# A nanobody on a cupin domain

The binder covers a patch of strands and loops on its target, a cupin type-2 domain-containing protein. Nonpolar methionine, valine, proline and tryptophan side chains lie here among charged residues and exposed backbone.

Target sequence: MDIVRAGSHPAMKGPTDWFTGSVKVEMLFNAIDKERVQGANVTFEPGARTAWHTHPLGQTLIVISGLGRVQRWGGPIEEIRPGDVVWFAPGEKHWHGAAPDQAMTHTAIQEVLNGTTVEWMEQVSDAQYGA

Starting nanobody: QVQLVESGGGVVQPGRSLRLSCAASGSFSGAYHIGWYRQAPGKQRELVASIFIPLRSLNYADSVKGRFTISRDNSKNTMYLQMNSLKPEDTAVYYCYATANDEDSDDYDDVIDYWGQGTQVTVSS

Here is the predicted structure of the unmutated complex.
Amino acid sequence: MDIVRAGSHPAMKGPTDWFTGSVKVEMLFNAIDKERVQGANVTFEPGARTAWHTHPLGQTLIVISGLGRVQRWGGPIEEIRPGDVVWFAPGEKHWHGAAPDQAMTHTAIQEVLNGTTVEWMEQVSDAQYGA
Amino acid sequence: QVQLVESGGGVVQPGRSLRLSCAASGSFSGAYHIGWYRQAPGKQRELVASIFIPLRSLNYADSVKGRFTISRDNSKNTMYLQMNSLKPEDTAVYYCYATANDEDSDDYDDVIDYWGQGTQVTVSS
């Protein structure tokens, strides 16, 4: 049994290639050898968000704090709050991030398929984000 | 001190393949975002492919999807760019890069970017 204490996780800057605004990534666990599941806490500062993307085996979000936004391609923007669980199906194009005036932290859980967990697409424009 | 060293560039005909390598020299560690950029004559440097290592997040520019593959060998501290079905528009200087946290800062936004010197790839008949 290994306990990794809250606040001790390495923090990394989310690359501006697939994030808009300030995003902190903290790995909670990672797939090693035959394991396929990874998890991270991701903190979005107000207005920050992912690019549009898909996950080959889907993605689960668990909102920890703050106020978030999610949208599937072709659907409305939905607000998400602490305790909410979001499931994105394999191949479902989506984005997620913080509300315009409030940060958001969620856990993200996803599976590795053939060495990757995600396919990044175009950035979410300010117009799309505001819609 | 810490340097990235590219190799594998050259002159090839359209439709052929090249494999670029990037090795870190010195006591470099902790890089979590690595990849390749390229710069064609008269153009701005553009992303070709990258890995955000902790999330195993791979990205490819649309112009190279399905033709190029980024990979790495952790045991050799080396990353690779396999370039198949090369086209004249792939002609450029290719640079490897790596991003790590600034160890002198507790701010996750403070990063250090490392760049290689570049290797020329020329695709011409």
């Amino acid at each position: 049994m290994d306990i990794v204490r809250a606040g001790s996780h390495p923090a990394m800057k989310g690359p501006t290639d697939w994030f808009t605004g300030s995003v902190k990534v903290e790995m909670l666990f990672n797939a090693i050898d035959k394991e396929r599941v990874q998890g991270a806490n991701v903190t979005f500062e107000p207005g920050a968000r992912t690019a549009w993307h898909t996950h080959p085996l889907g993605q689960t979000l668990i909102v920890i704090s703050g106020l978030g936004r999610v949208q599937r391609w072709g659907g409305p923007i939905e607000e998400i709050r602490p305790g909410d669980v979001v499931w994105f199906a394999p191949g479902e194009k989506h984005w997620h991030g913080a509300a315009p005036d409030q940060a958001m932290t969620h856990t993200a859980i996803q599976e590795v398929l053939n060495g990757t967990t995600v396919e990044w697409m175009e950035q979410v424009s300010d117009a799309q984000y505001g819609a | 001190q810490v340097q990235l060293v590219e190799s594998g560039g050259g002159v090839v005909q359209p439709g052929r393949s090249l494999r670029l390598s990037c090795a870190a020299s010195g006591s470099f560690s902790g890089a979590y975002h690595i990849g390749w950029y390229r710069q064609a004559p008269g153009k701005q440097r553009e992303l070709v492919a990258s890995i955000f290592i902790p999330l195993r997040s791979l990205n490819y520019a649309d112009s190279v999807k399905g033709r190029f593959t980024i990979s790495r060998d952790n045991s050799k501290n080396t990353m690779y760019l396999q370039m198949n079905s090369l086209k004249p528009e792939d002609t450029a200087v290719y640079y490897c890069y790596a991003t790590a946290n600034d160890e002198d800062s507790d701010d996750y936004d403070d990063v250090i970017d490392y760049w290689g010197q570049g290797t020329q790839v020329t695709v011409s008949s």

All structures and outcomes here are computed, with binding effects predicted from modelled interfaces and never measured. Residues are numbered sequentially along each chain, without an antibody scheme. Every mutation is in the binder, and each candidate is compared with the parent sequence, the best design up to that point.

## CDR2 and the flanking loops

Pro54Leu + Asn101Gly + Asp109Glu comes out far behind in the prediction. In the parent, CDR2's Pro54 rests on target Met12 and Met27, and its backbone hydrogen-bonds to target Asn30 and Gln38. In CDR3, Asn101 bonds to the backbone of target Ala11, and Asp109 lies against target Lys13. The candidate cannot be placed reliably, so its contacts are unknown. Losing proline's rigid ring may loosen CDR2, though any of the mutations could contribute.

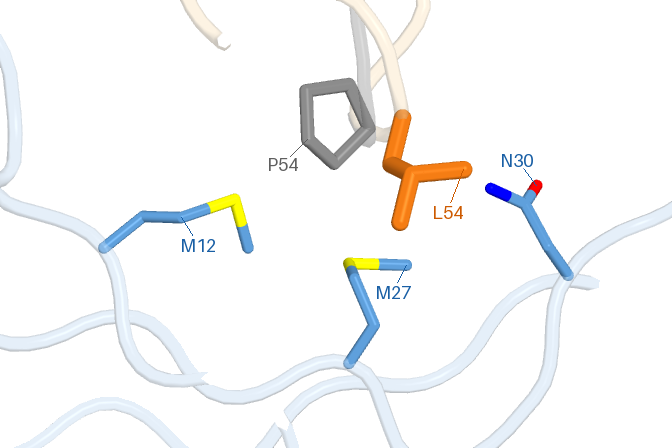
Pro54Leu overlaid on the parent's pose near target Met12, Met27 and Asn30, with the old side chain gray, the new one orange and the target blue. The close-ups each come from a single predicted structure, whose polar contacts are dashed; a bond that most other predictions lack is treated as absent in the text.

Asp104Tyr comes out about level in the prediction and is not kept. Neither side chain makes lasting contact with the target from this CDR3 position, which probably explains why trading a charge for a ring matters so little.

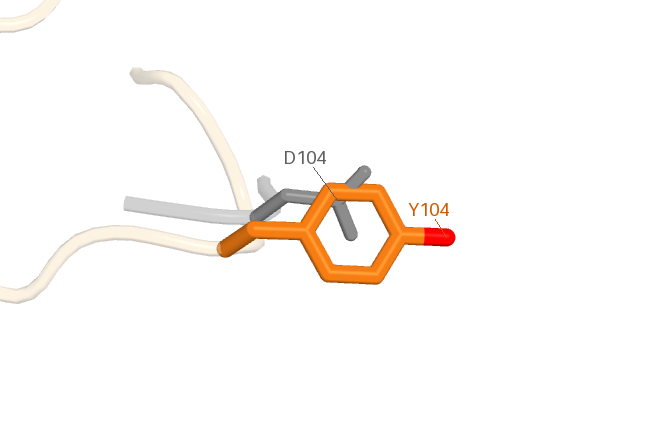
Asp104Tyr, with no target residue close enough to be drawn.

Phe52Arg + Leu55Thr + Asn59Leu is computed to be strongly unfavorable. In the parent's CDR2, Phe52 covers target Pro15 and Val25, and Asn59 leans on target Trp18. Leu55 contacts target Val25 and Met27, with a backbone hydrogen bond to target Thr117. The candidate has no dependable binding geometry. A charge at 52 and a small polar group at 55 plausibly suit this greasy surface poorly.

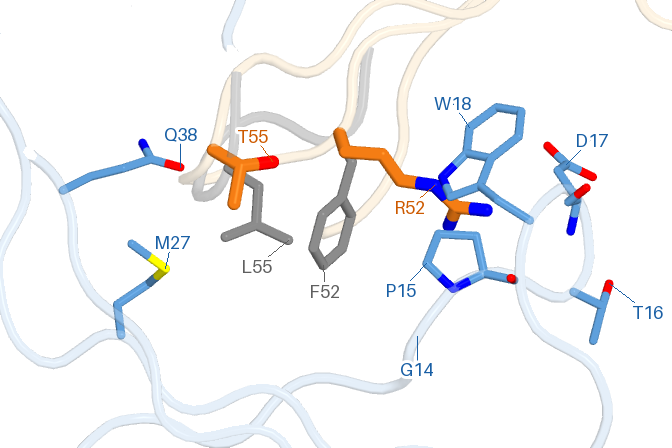
Leu55Thr and Phe52Arg overlaid on the parent's pose near target Pro15, Trp18 and Met27.

By the score, Ser50Arg + Leu55Ile + Val111Pro is far inferior. The parent's Ser50, in CDR2, only grazes target Asp17 and Trp18, while CDR3's Val111 sits against target Lys13. The candidate's placement is again uncertain. Arginine may be too long for the space, isoleucine branches closer to the backbone than leucine, and proline could bend CDR3, but these effects cannot be separated.

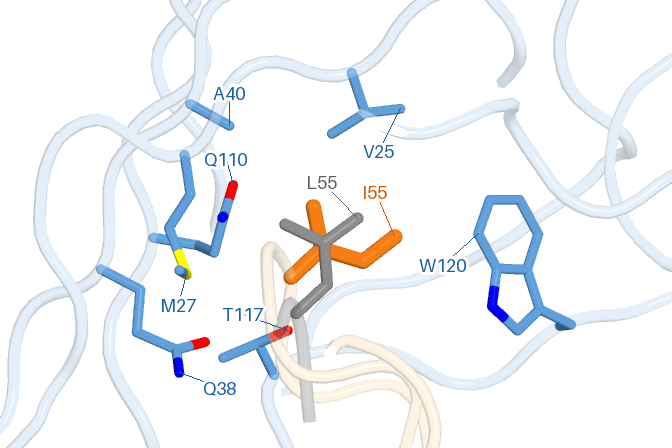
Leu55Ile near target Val25, Met27, Gln38 and Thr117.

Phe52Leu + Leu55Phe + Ser57Arg also falls far behind in the prediction, with no reliable docking. Positions 52 and 55 stay hydrophobic but exchange shapes, and arginine replaces the hydroxyl that bonds Ser57 to target Trp120. Either an altered fit around target Val25 or crowding at the tryptophan could be responsible.

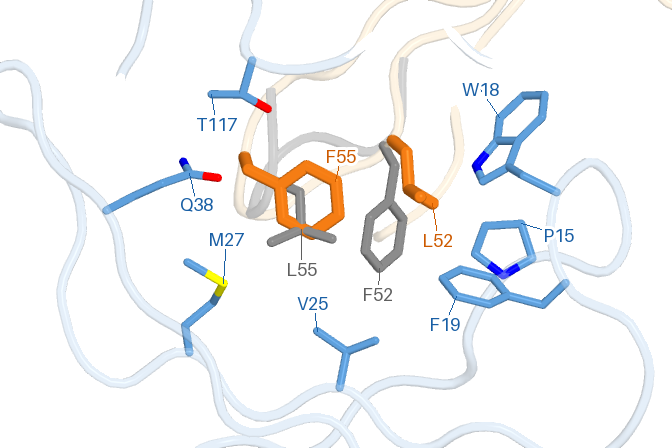
Leu55Phe and Phe52Leu overlaid on the parent's pose near target Pro15, Val25 and Met27.

Tyr32Met + Ser50Asp + Tyr108Met is computed to be highly unfavorable. In the parent, CDR1's Tyr32 contacts target Met12, and CDR3's Tyr108 spreads across target Ala11, Met12, Lys13, Val23 and Lys24. The model leaves the candidate's position unresolved. Flexible methionines may be poor substitutes for flat rings, and Asp50 could repel target Asp17.

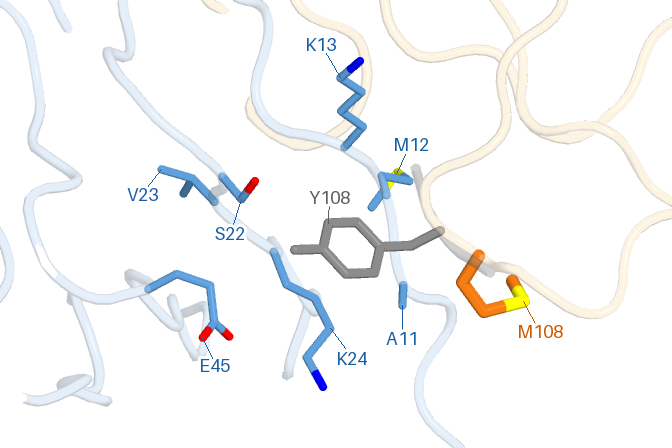
Tyr108Met overlaid on the parent's pose near target Ala11, Lys13, Val23 and Lys24.

Ser57Pro + Val111Tyr proves much inferior by the score and yields no trustworthy complex. Proline cannot make the serine's hydrogen bond to target Trp120, and tyrosine needs more room than valine beside target Lys13. Either might disturb the fit, and the starting design remains the parent sequence.

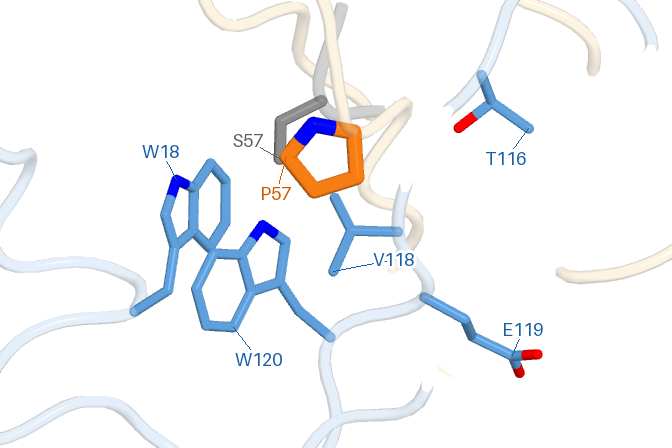
Ser57Pro overlaid on the parent's pose near target Trp18, Val118 and Trp120.

## CDR1 and the target loop around Asp17

His33Tyr comes out far ahead in the prediction and becomes the parent sequence. Histidine at this CDR1 position rests only on target Pro15. Tyrosine keeps that contact, extends to target Asp17 and Trp18, and hydrogen-bonds to the aspartate. Its longer, hydroxyl-tipped ring seems well suited to covering a proline while reaching a carboxylate.

The neighbors adjust too: binder Asn59 gains a hydrogen bond to target Asp17, and Ser57 settles against target Trp18 and Trp120. These gains apparently outweigh losing binder Arg56's packing against target Ala31 and the salt bridge from framework Lys65 to target Glu119.

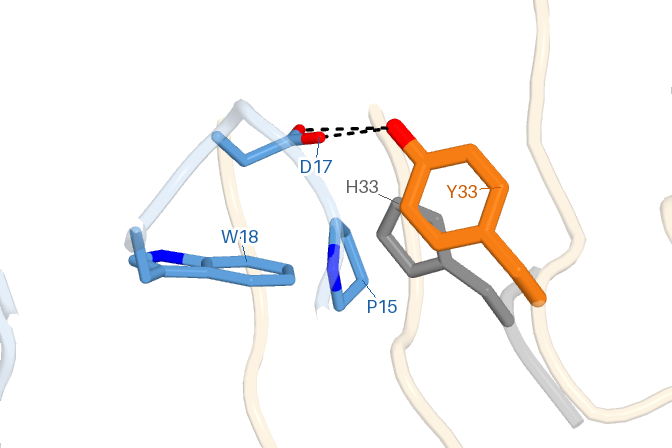
His33Tyr beside target Pro15, Asp17 and Trp18.

Tyr33His + Val111Arg is computed to be sharply unfavorable, and its docking is uncertain. The reversion removes the tyrosine that bonds to target Asp17. Yet the starting design docks with histidine there, so Val111Arg probably adds harm of its own, perhaps by placing a bulky positive group beside target Lys13.

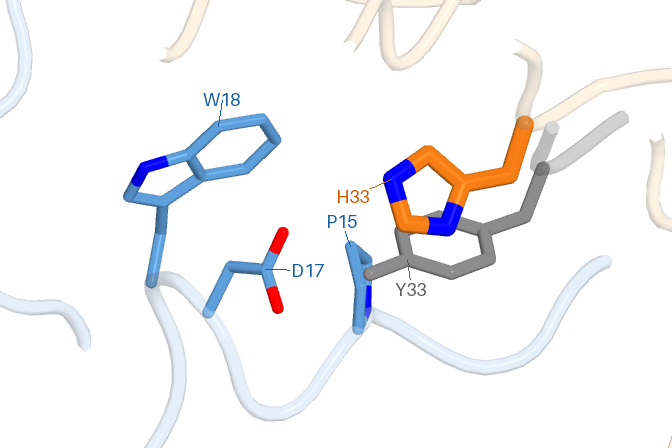
Tyr33His beside target Pro15, Asp17 and Trp18.

## The tip of CDR2

Pro54Leu + Asn101Asp lands far behind in the prediction, without a settled position on the target. It removes the proline lying on target Met12 and Met27, and the amide that donates a hydrogen bond to target Ala11. Both candidates containing Leu54 fare badly, but both also change position 101, so the proline's importance remains an inference.

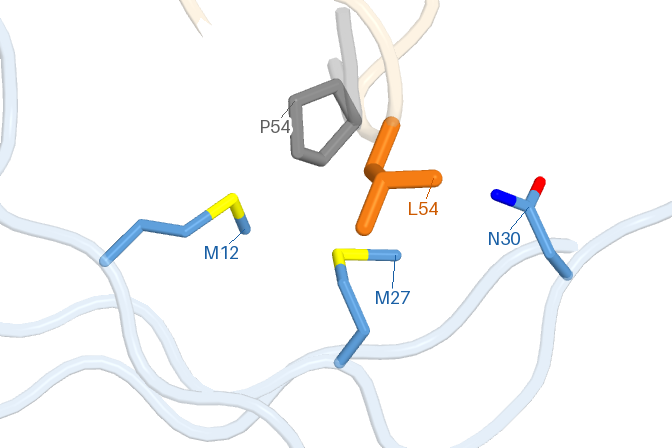
Pro54Leu beside target Met12, Met27 and Asn30.

Arg56Leu is computed to be roughly neutral and is not carried forward. Leucine preserves the contact with target Val112 but gives up arginine's hydrogen bond to the backbone of target Ala31. Binder Pro54 also loses its bond to target Asn30, and binder Asn59 its packing against target Asp17. Arginine's charged tip therefore seems dispensable when a nonpolar contact remains.

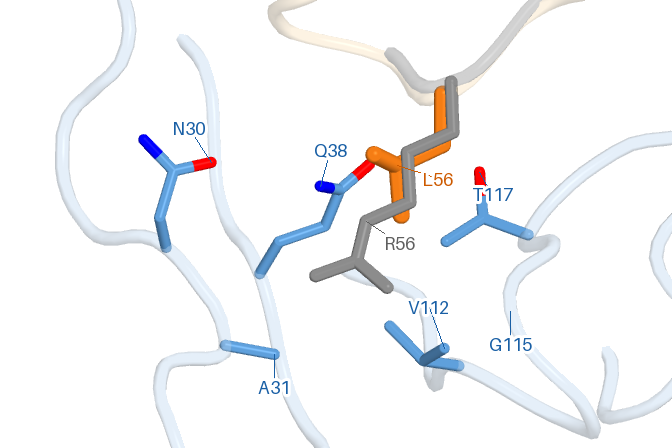
Arg56Leu near target Asn30, Ala31 and Val112.

## Around target Lys13 and Trp18

Phe28Ile + Leu58Ile + Asp109Arg is superior by the score, and all three mutations enter the parent sequence. Position 28, in CDR1, has no stable target contact before or after. Either side chain at 58 merely brushes target Trp18, as either at 109 does target Lys13 and Ser22. Meanwhile, binder Tyr33 loses its packing against target Trp18. The contacts do not explain the gain, and no single mutation can take the credit.

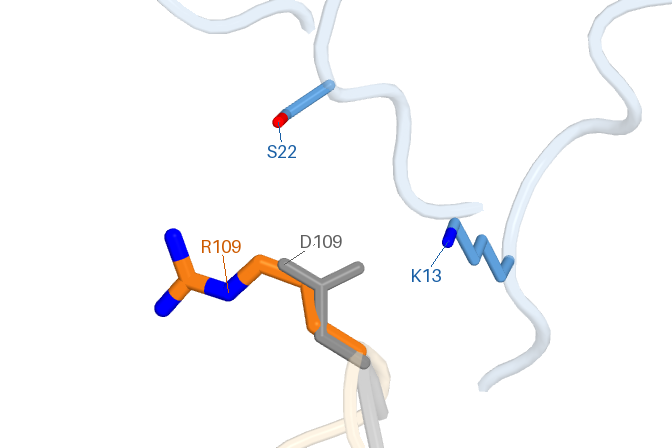
Asp109Arg beside target Lys13 and Ser22.

Ser57Ala comes out behind in the prediction. Serine touches target Trp18 and hydrogen-bonds to target Trp120, whereas alanine only skims target Val118 and Trp120. Although binder Arg56 gains a backbone bond to target Thr116, Tyr33 and Asn59 both lose packing against target Asp17, and Asn59 loses its hydrogen bond there. The serine hydroxyl appears to help hold the neighboring contacts in place.

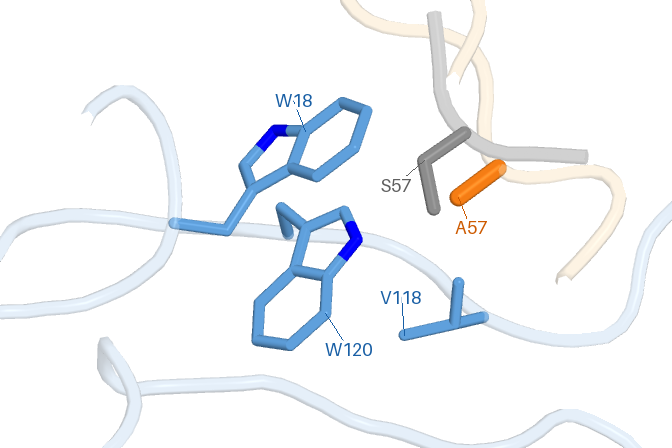
Ser57Ala near target Trp18, Val118 and Trp120.

Arg109Tyr is computed to be unfavorable. Tyrosine presses more closely on target Lys13 and Ser22 than arginine does, but binder Tyr108 and Val111 both lose contact with that lysine. The new ring may displace its neighbors, and it also removes a positive charge near target Glu45.

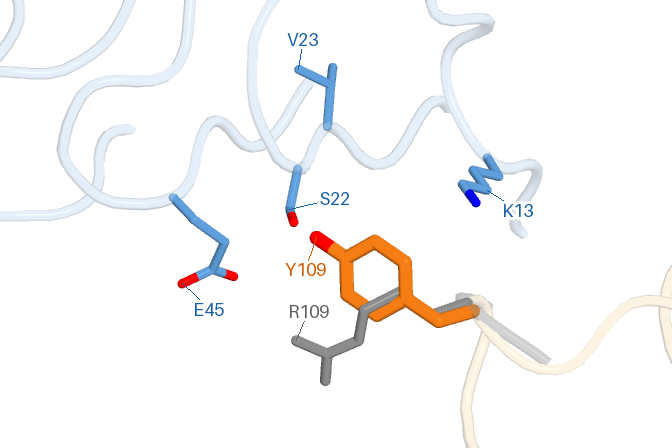
Arg109Tyr near target Lys13, Ser22, Val23 and Glu45.

Ala31Ile + Asn101Pro comes out ahead in the prediction, and both mutations are kept. Binder position 31, in CDR1, makes no persistent contact with either side chain. Pro101 gives up asparagine's hydrogen bond and only grazes target Ala11, while binder Arg109 gains a salt bridge to target Glu45. Proline might stiffen CDR3 in a shape that allows this pairing, but its effect is not separated from that of Ile31.

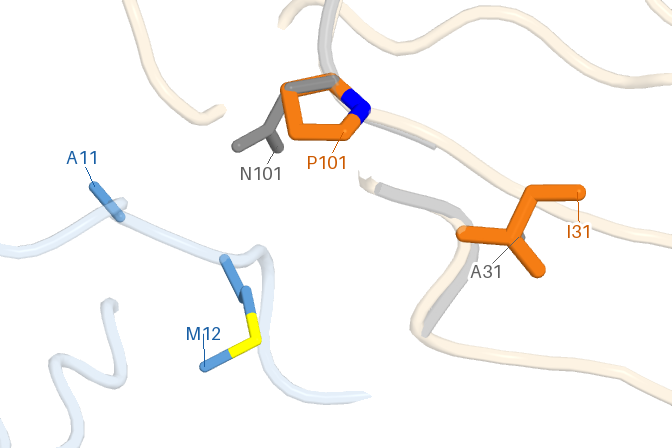
Asn101Pro and Ala31Ile near target Ala11 and Met12.

## The whole interface

The best design overall carries Phe28Ile + Ala31Ile + His33Tyr + Leu58Ile + Asn101Pro + Asp109Arg. It is far superior to the start by the score, and its interface is modelled with confidence.

Final nanobody: QVQLVESGGGVVQPGRSLRLSCAASGSISGIYYIGWYRQAPGKQRELVASIFIPLRSINYADSVKGRFTISRDNSKNTMYLQMNSLKPEDTAVYYCYATAPDEDSDDYRDVIDYWGQGTQVTVSS

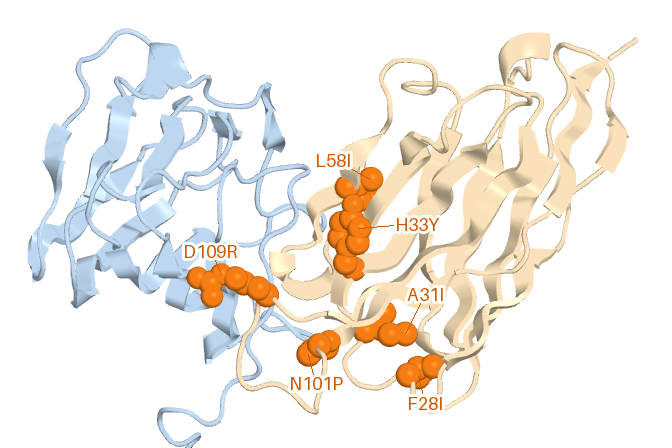
The final complex, with the target pale blue, the binder pale orange and the side chains that differ from the start as orange spheres.

The predictions most clearly favor tyrosine at binder position 33, covering target Pro15 and bonding to target Asp17. Binder Ser50 and Asn59 also bond to that aspartate in the final model. Beside them, position 57 is best served by serine's small hydroxyl, directed at target Trp120.

The modelled nonpolar core uses binder Phe52, Pro54 and Leu55 over target Met12, Pro15, Trp18, Val25 and Met27. Binder Tyr32 covers target Met12, while Tyr108 and Val111 meet target Lys13. These side chains appear worth keeping, although they are only ever changed in combinations. At binder position 109, the predictions prefer arginine, within reach of target Glu45, to tyrosine. Positions 56 and 104 tolerate the replacements tried.

The predictions argue against removing the hydroxyl at 57, reshaping several core side chains at once, or putting a bulky positive residue at 111. They favor extending the binder's reach to the target's acidic residues while leaving its hydrophobic fit intact.